Improving an antibody against a Sulfurospirillum thiamine-binding protein

The target is a thiamine-binding protein domain-containing protein from Sulfurospirillum, possibly just one domain of it. Its site centres on a helix, the loops at either end and a neighbouring strand.

Target sequence: MSVLMEFSMFPLEGEGSISADVARIVEMVHKSGYSYKLTPMSTVVETPTMSEALKLVEEAYALLEACGRVYACLKFDIRANREDGMHQKIESVQNKLDCLITI

Starting antibody Fv: VH: EVQLQQSGTVLARPGTSVKMSCKASGYDFIEYSMHWVKQRPGQGLEWIGSIDPYRGTTNYKQKFKGKAKLTAVTSASTAYMEVNSLTNEDSAVYYCTRFFPPGDEDYWGQGTLVTVSA VL: DIQMTQTTSSLSASLGDRVTIGCRASQDIRKLANWYQQKPDGAVRLLIYYADRLQSGVPSRFSGSGSGTHFSLTISNLEQEDIGTYFCHQDFRTTDTFGSGTKLEIK

The predicted pose of the binder on its target:
């Protein structure tokens, strides 16, 4: 089982620093030990189960709990018997192209 | 040009406390946790703990709970460590370091030498 | 606290040799093992992070491997500048831990 999750989460209200809040969420994802990649708009994480992906979402919200309003976007690509889904999608597109793409 | 500048050498007597500083520059202080590492002469690196200067939260290695106290003053971009009830075992070089984000450069202070003697 | 064990405290090797330093975690830390080098003058730098990723500016003769509880650092084609002490490190979850270190000497 491979759960590839793209998510972003940030406060819409509160007195804190958005950049510091996001940095702590990214640190939490790093310390989870799951494979992840930062993009300009989101964090992509791959977990073995949906439960583990949702746990990360819960932990991310816990870091923002003092904020009055939080916005989150979550996307999932879930596939049985997939390994390294984070790179397989990029490679599949690259194999169909006559040029190197920027990743 | 990230720099971590630590306070100078301390000569202390047993049973007293020492408070040392680590002033950060070249990055946004509240976005990264600050870590502290002990090294006795001729021995290895030993992680003491960390502080998140934005939330004020701390984590400690079990043996340093109650022994070391980590604080930070965000307006001064400075982290502090106080080590209490000094003994000869506390004679060491103490480093502050910034480990995050992974894959980026780590930064280490120059170390603060603490010598505890009667 | 998670323990990181380096059973070899010192190594002697010749220039051009290939050496491997092992490290074991007391519990599964996935791939959150890192390797640090301390030079004789006391300077410390990161070599390998996330078990097998090479830090920017580190020569490619350094490599890492492992996951779960067993990790290793390999130095190929040993050079004089590689003298120092090598520490494994874990940053899984809330606390960090260093191994006791392996001192590398070159003959």
């Amino acid at each position: 089982m491979s759960v590839l999750m793209e998510f972003s989460m940030f406060p819409l209200e509160g007195e804190g620093s958005i950049s510091a809040d996001v940095a702590r969420i990214v640190e939490m994802v790093h310390k989870s030990g799951y494979s992840y990649k930062l993009t300009p708009m989101s964090t992509v994480v791959e977990t073995p189960t949906m439960s583990e992906a949702l746990k990360l979402v819960e932990e991310a919200y816990a870091l923002l709990e003092a904020c009055g309003r939080v916005y989150a976007c979550l996307k999932f690509d879930i596939r049985a018997n997939r390994e390294d889904g984070m790179h397989q999608k990029i490679e599949s597109v690259q194999n169909k192209l006559d040029c190197l793409i920027t990743i | 040009e990230v720099q971590l500048q630590q306070s100078g050498t301390v000569l202390a007597r047993p049973g007293t406390s020492v408070k040392m500083s680590c002033k950060a520059s070249g990055y946004d202080f509240i976005e990264y946790s600050m870590h502290w590492v002990k090294q006795r002469p001729g021995q290895g690196l030993e992680w003491i703990g960390s502080i998140d200067p934005y939330r004020g939260t701390t984590n400690y290695k079990q043996k340093f709970k109650g022994k070391a106290k980590l604080t930070a003053v965000t307006s001064a971009s400075t982290a502090y460590m106080e080590v209490n009830s000094l003994t000869n075992e506390d004679s060491a070089v103490y480093y502050c370091t910034r480990f995050f984000p992974p894959g980026d450069e780590d930064y280490w202070g120059q170390g603060t030498l603490v010598t505890v003697s009667a | 606290d998670i323990q990181m064990t380096q059973t070899t405290s010192s190594l002697s090797a010749s220039l051009g040799d290939r050496v491997t330093i092992g490290c074991r975690a007391s519990q599964d830390i996935r791939k959150l093992a890192n390797w640090y080098q301390q030079k004789p003058d006391g300077a410390v730098r990161l070599l390998i992070y996330y078990a097998d990723r090479l830090q920017s500016g580190v020569p490619s003769r350094f490599s890492g491997s492992g996951s779960g509880t067993h990790f290793s650092l390999t130095i190929s084609n040993l050079e004089q500048e590689d003298i120092g002490t090598y520490f494994c490190h874990q940053d899984f979850r809330t606390t960090d831990t260093f191994g006791s270190g392996t001192k590398l000497e070159i003959k």

H: and L: mark the antibody's heavy and light chains, each numbered sequentially; residues without a prefix belong to the target. Nothing here is measured: all structures and binding effects are computational predictions. Each variant is built on the running best and compared with it.

The first variant makes two changes, L:Leu32→Ala and L:Tyr50→Glu. The leucine in CDR-L1 rests on His30, Lys31 and Gly33, and the tyrosine in CDR-L2 hydrogen-bonds to the backbone of Gly33 and Ser35. By the model, this variant is far more likely to bind, and it becomes the running best. L:Ala32 only grazes Gly33, while L:Glu50 hydrogen-bonds to His30 and lies against it and Tyr36. L:Lys31 and L:Arg53 gain bonds to the backbone of Gly33 and Tyr36. Less bulk may let the light chain settle closer, though neither change can be credited alone.

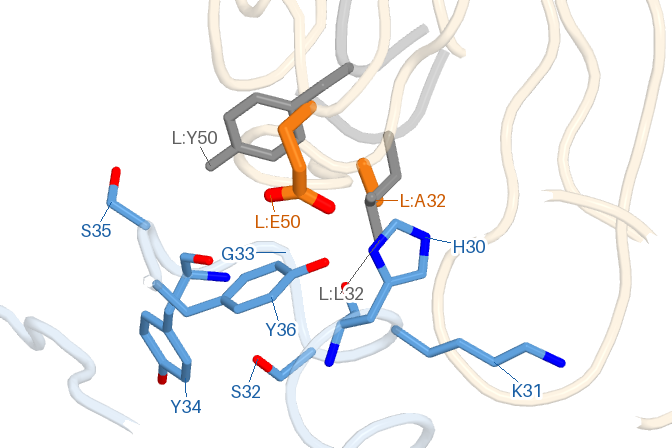
L:Tyr50→Glu and L:Leu32→Ala beside His30 through Tyr36, with old side chains gray, new ones orange and target residues blue. Here and below, any dashes link polar atoms that lie close in one sampled model; the text goes by what most predictions agree on, which may be fewer bonds.

Next comes H:Pro102→Glu in CDR-H3, where the proline now has no steady contact. The model finds the result more likely to bind, so it is carried forward. The glutamate lies along Tyr36 and Leu38, forms a salt bridge with Lys37 and hydrogen-bonds to the Leu38 backbone. Its own backbone bonds to Tyr36. Unlike proline, glutamate has a backbone NH and a polar side chain, which probably suit this strand.

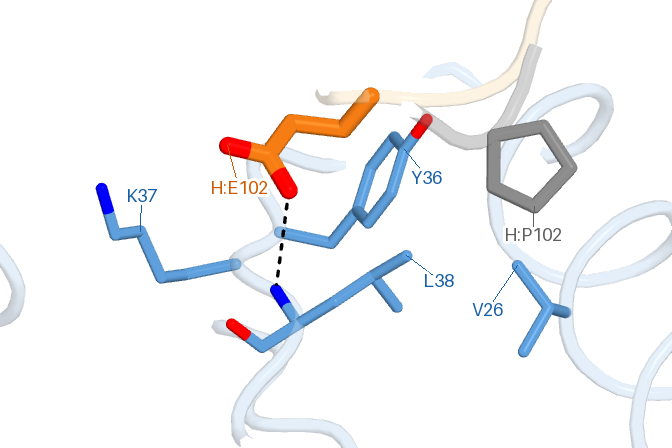
H:Pro102→Glu with Val26, Tyr36, Lys37 and Leu38.

The third variant combines H:Asp52→Val, H:Phe99→Trp and L:Asp91→Tyr. The original residues respectively form a salt bridge with Arg24, cover Glu27 and His30, and hydrogen-bond to His30. Binding is less likely, by the model. Valine and tyrosine keep only packing contacts, tryptophan finds no steady partner, and H:Glu102 loses its bonds to Tyr36 and Lys37. Extra hydrophobic surface seems a poor trade for these polar pairings.

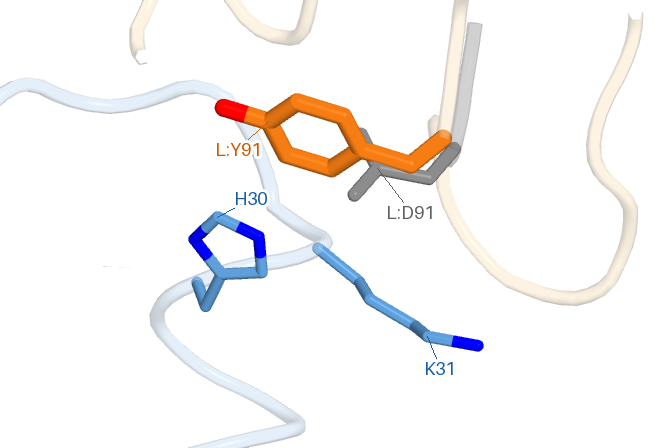
L:Asp91→Tyr with His30 and Lys31.

H:Tyr54→Phe and H:Glu102→Gln alter both ends of the heavy chain's footprint. The tyrosine in CDR-H2 sits on Gly16, Ala20 and Asp21 and hydrogen-bonds to Asp21 and the Ser17 backbone; the glutamate holds the strand. The model rates this pair far less likely to bind. Phenylalanine, lacking a hydroxyl, loses both hydrogen bonds. Glutamine keeps the Leu38 bond but loses the Tyr36 bond and the salt bridge. Either loss could be responsible.

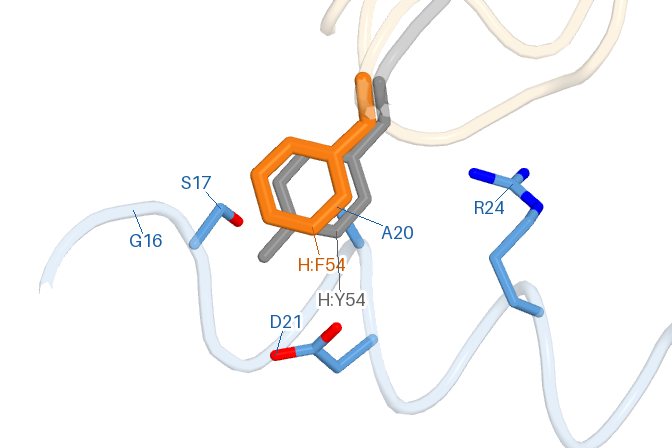
H:Tyr54→Phe with Gly16, Ser17, Ala20, Asp21 and Arg24.

Another variant pairs H:Ile30→Glu, at a CDR-H1 residue touching Ala20 and Arg24, with H:Glu102→Val at the strand. It is much less likely to bind, by the model. H:Glu30 keeps a backbone bond to Arg24 but leaves Ala20. H:Val102 meets Val26 and Leu38 without any polar bond. Each side chain appears mismatched to its surroundings.

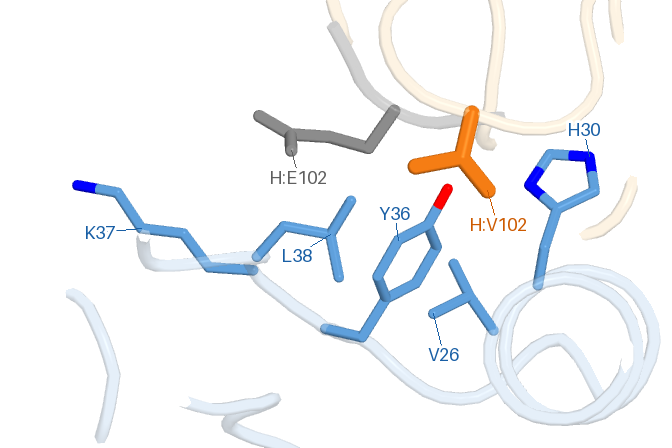
H:Glu102→Val with Val26, His30, Tyr36, Lys37 and Leu38.

The sixth variant carries H:Arg55→Glu, H:Phe99→Thr and L:Asp96→Glu. The arginine lies against Arg24 and bonds to the Leu63 backbone, the phenylalanine covers Glu27 and His30, and the aspartate only brushes Lys31. The model makes binding far less likely and cannot place the antibody reliably. An acid beside Arg24 looks attractive on paper, but without a dependable structure its effect cannot be read.

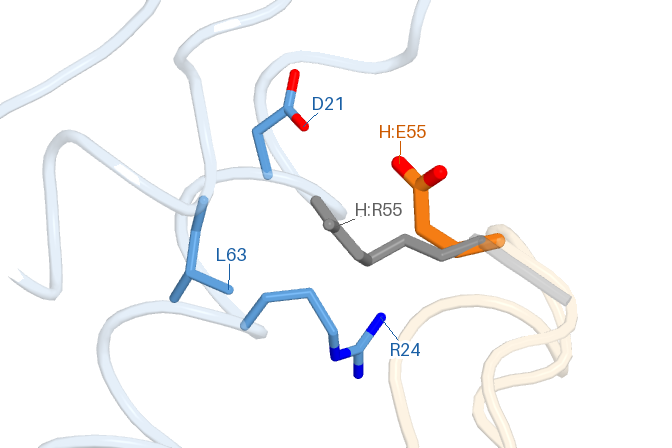
H:Arg55→Glu, laid onto the earlier pose, with Asp21, Arg24 and Leu63.

H:Arg55→Glu returns with H:Phe99→Pro and L:Lys31→Glu, the last at a residue joined to Gly33 backbone to backbone. Again the variant is far less likely to bind, by the model, and its placement is uncertain. This variant and the previous one both reverse the charge at H:55 and remove the ring at H:99, so either is a suspect.

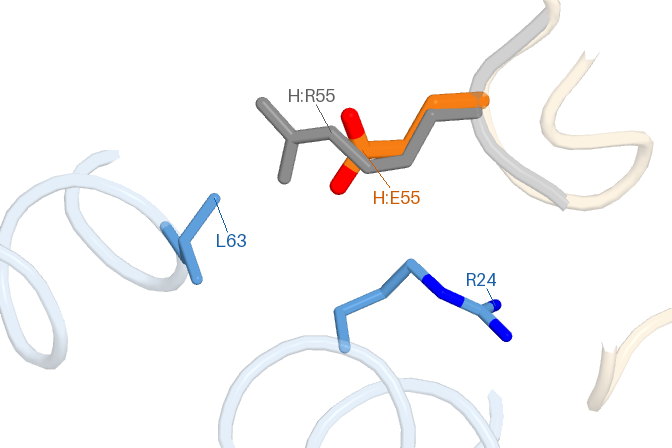
H:Arg55→Glu, superimposed on the earlier pose, with Arg24 and Leu63.

H:Ile30→Tyr, H:Tyr54→Arg and L:Lys31→Ser replace both residues that pack against Ala20, plus the partner of Gly33. By the model, the chance of binding falls sharply, and no trustworthy pose emerges. Arginine could in principle pair with Asp21, but may not reproduce the ring's fit against Gly16 and Ala20.

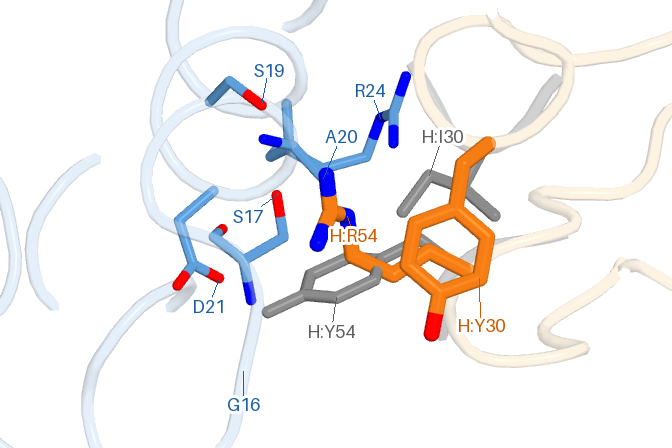
H:Tyr54→Arg and H:Ile30→Tyr, laid onto the earlier pose, with Gly16, Ser17, Ser19, Ala20, Asp21 and Arg24.

H:Glu31→Asp shortens a CDR-H1 residue that hydrogen-bonds to Ser19 and, through its backbone, to Arg24. The model finds it about as likely to bind, and the running best stays. Aspartate keeps those bonds and adds one to the Ala20 backbone, while H:Glu102 loses its salt bridge. Either acid seems to suit the start of the helix.

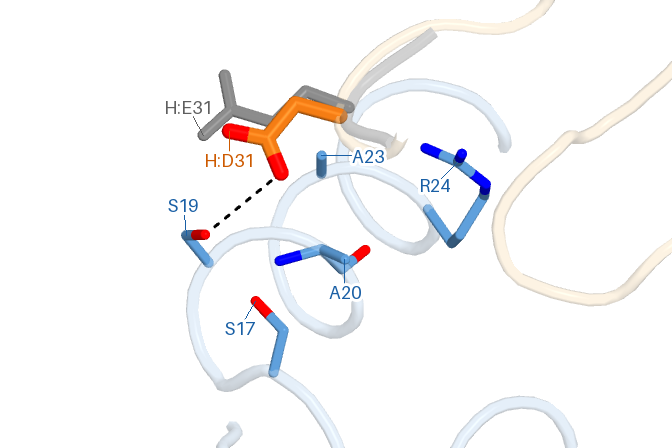
H:Glu31→Asp with Ser17, Ser19, Ala20, Ala23 and Arg24.

H:Pro101→Val changes a CDR-H3 residue in only faint contact with Val26 and Tyr36. This variant is far less likely to bind, by the model. Valine still skims Val26, but H:Phe99 leaves Glu27 and His30, and H:Glu102 loses its backbone bond to Tyr36. Proline's rigid ring probably shapes the loop so that its neighbours can reach the target.

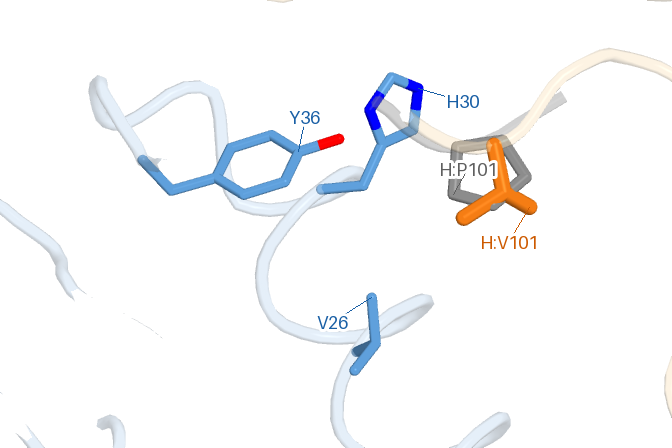
H:Pro101→Val with Val26, His30 and Tyr36.

H:Pro101→Phe and H:Glu102→Phe put aromatic rings in place of that proline and the strand-bound glutamate. The model judges binding much less likely. The rings reach Ala23, Tyr36 and Leu38, but the polar bonds at H:102 vanish, as does a hydrogen bond from H:Ser33 to Glu27. New packing apparently cannot replace loop shape and hydrogen bonding.

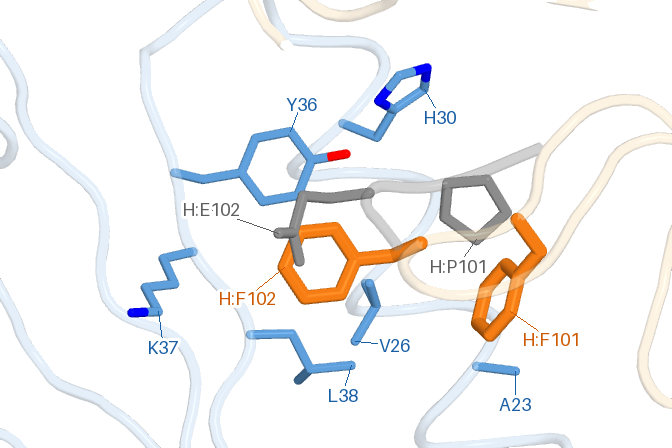
H:Glu102→Phe and H:Pro101→Phe with Ala23, Val26, His30 and Tyr36 through Leu38.

The twelfth variant joins H:Tyr54→Ser, L:Ala32→Val and L:Arg53→Lys. The tyrosine sits by Ala20 and Asp21, the alanine grazes Gly33, and the arginine bonds to the Tyr36 backbone near the like-charged Lys37. It is far less likely to bind, by the model, with no dependable pose. Losing the ring is a plausible cause, though this variant cannot separate the changes.

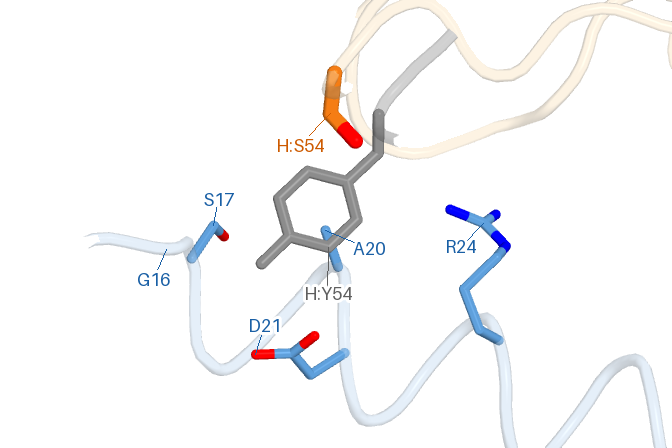
H:Tyr54→Ser, superimposed on the earlier pose, with Gly16, Ser17, Ala20, Asp21 and Arg24.

H:Glu102→Phe, at the strand, is now paired with L:Arg30→Lys. This CDR-L1 arginine lies over Gly33 and Tyr34, bonds to Tyr34 and the Ser32 backbone, and forms a salt bridge with Glu52. By the model, binding becomes far less likely. The antibody shifts, leaving H:Phe102 on His30 and L:Lys30 touching only Gly33. Lysine keeps the charge but lacks arginine's flat, multi-donor tip, which may compound the loss at the strand.

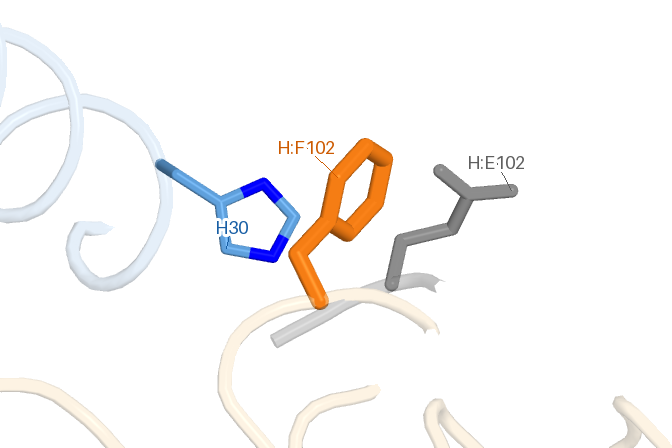
H:Glu102→Phe beside His30, with the old binder laid onto the new pose.

H:Tyr54→Ser is then made alone, at the ring that touches Gly16, Ser17, Ala20 and Asp21. The model rates it far less likely to bind and finds no convincing placement. This change is therefore enough to account for the twelfth variant's result. Serine has a hydroxyl, but presumably needs the ring's reach and surface to use it.

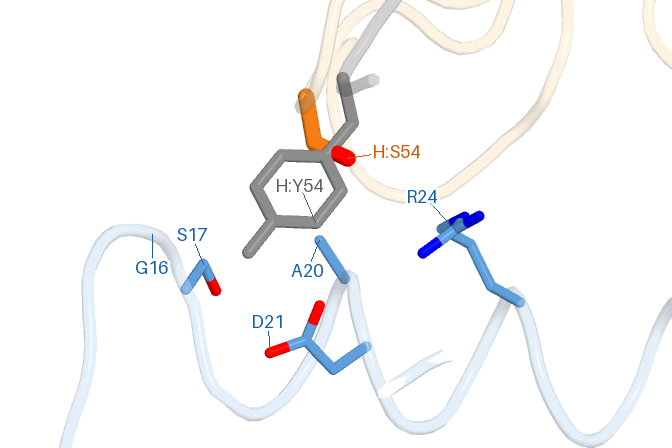
H:Tyr54→Ser with Gly16, Ser17, Ala20, Asp21 and Arg24.

The next variant combines H:Glu31→Asp, beside Ser19, with L:Glu50→Met and L:Arg93→Lys. L:Glu50 rests on His30 and Tyr36, while L:Arg93 in CDR-L3 bonds to Lys31 through its backbone and pairs with Glu59. This design is more likely to bind, by the model, and becomes the running best. H:Asp31 again reaches the Ala20 backbone, L:Met50 lies on Tyr36, and L:Lys93 keeps a backbone bond to Lys31. L:Arg53 gains a bond to Ser35, although the salt bridges to Glu52 and Glu59 disappear. Since H:Asp31 alone was neutral, the light-chain changes probably contribute, perhaps through methionine's fit against the aromatic ring.

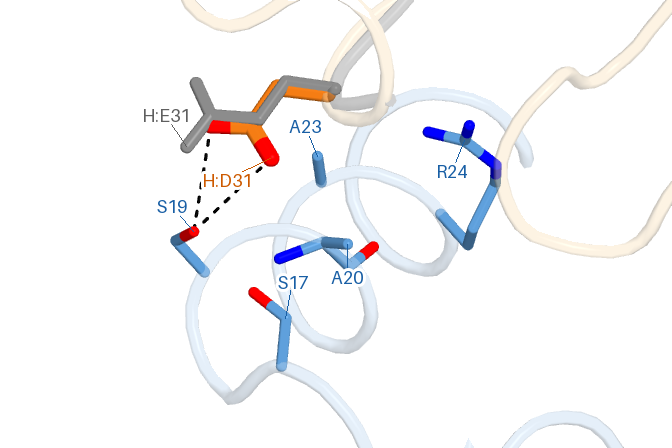
H:Glu31→Asp with Ser17, Ser19, Ala20, Ala23 and Arg24.

H:Ile30→His, L:Phe92→Trp and L:Thr94→Tyr follow. The isoleucine touches Ala20 and Arg24, the phenylalanine rests on Ser32, and the threonine skims Lys31. The model makes this variant much less likely to bind and gives no reliable complex. The larger rings may crowd the helix, but there are no contacts to confirm it.

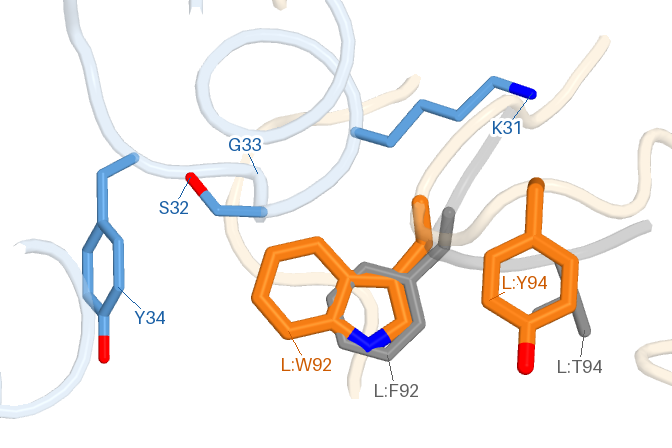
L:Phe92→Trp and L:Thr94→Tyr, laid onto the earlier pose, with Lys31 through Tyr34.

H:Ser33→Tyr and H:Phe99→Leu replace a hydrogen-bond partner of Glu27 and the ring over Glu27 and His30. By the model, the pair is less likely to bind. Tyrosine lies against Arg24 and Glu27 without that bond, leucine has no steady contact, and H:Glu102 loses its bonds to Tyr36 and Leu38. A disturbance at the helix seems to spread along CDR-H3.

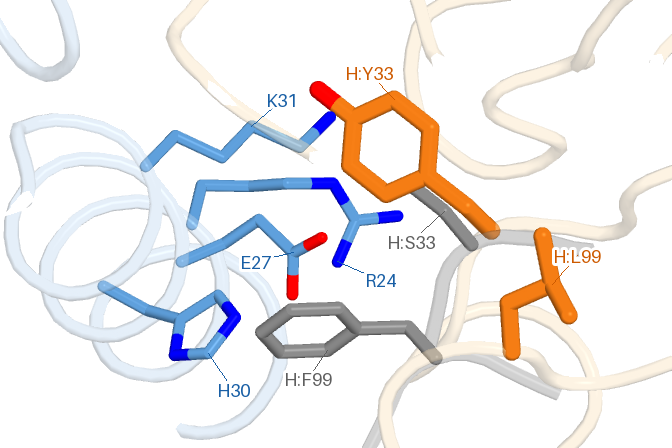
H:Ser33→Tyr and H:Phe99→Leu with Arg24, Glu27, His30 and Lys31.

The overall best is the fifteenth variant, which differs from the start by H:Glu31→Asp, H:Pro102→Glu, L:Leu32→Ala, L:Tyr50→Met and L:Arg93→Lys. By the model, it is far more likely to bind than the starting antibody, and its interface is predicted with confidence.

Final design: VH: EVQLQQSGTVLARPGTSVKMSCKASGYDFIDYSMHWVKQRPGQGLEWIGSIDPYRGTTNYKQKFKGKAKLTAVTSASTAYMEVNSLTNEDSAVYYCTRFFPEGDEDYWGQGTLVTVSA VL: DIQMTQTTSSLSASLGDRVTIGCRASQDIRKAANWYQQKPDGAVRLLIYMADRLQSGVPSRFSGSGSGTHFSLTISNLEQEDIGTYFCHQDFKTTDTFGSGTKLEIK

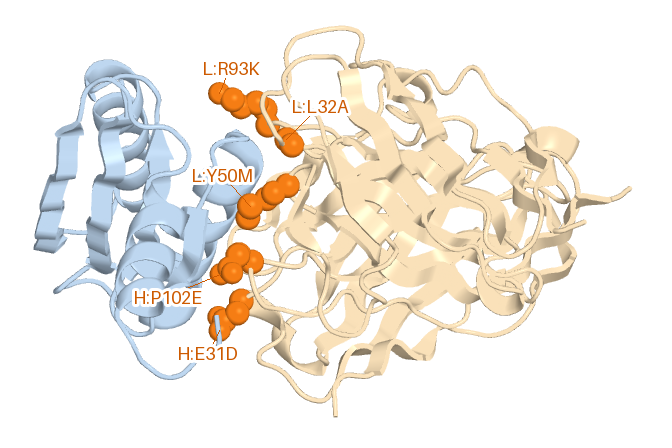
The whole final complex, with the target pale blue, the binder pale orange and side chains that differ from the start as orange spheres.

The predictions favor a binder that holds both the helix and the strand. Single changes give the clearest support: tyrosine at H:54 against Ala20 and Asp21, proline at H:101, and glutamate at H:102. That glutamate's hydrogen bonds to the strand seem to matter more than its salt bridge, which the final design lacks. Either acid serves at H:31 beside Ser19.

With less certainty, since these positions changed only in groups, the predictions favor isoleucine at H:30 on Ala20, serine at H:33 by Glu27, phenylalanine at H:99 over Glu27 and His30, and aspartates at H:52 and L:91 facing Arg24 and His30. Along Gly33 to Tyr36, they favor arginine at L:30, a small residue at L:32 and a flexible one such as methionine at L:50. They argue against removing the H:54 ring, reshaping CDR-H3 at its proline, or trading well-placed hydrogen bonds for hydrophobic bulk.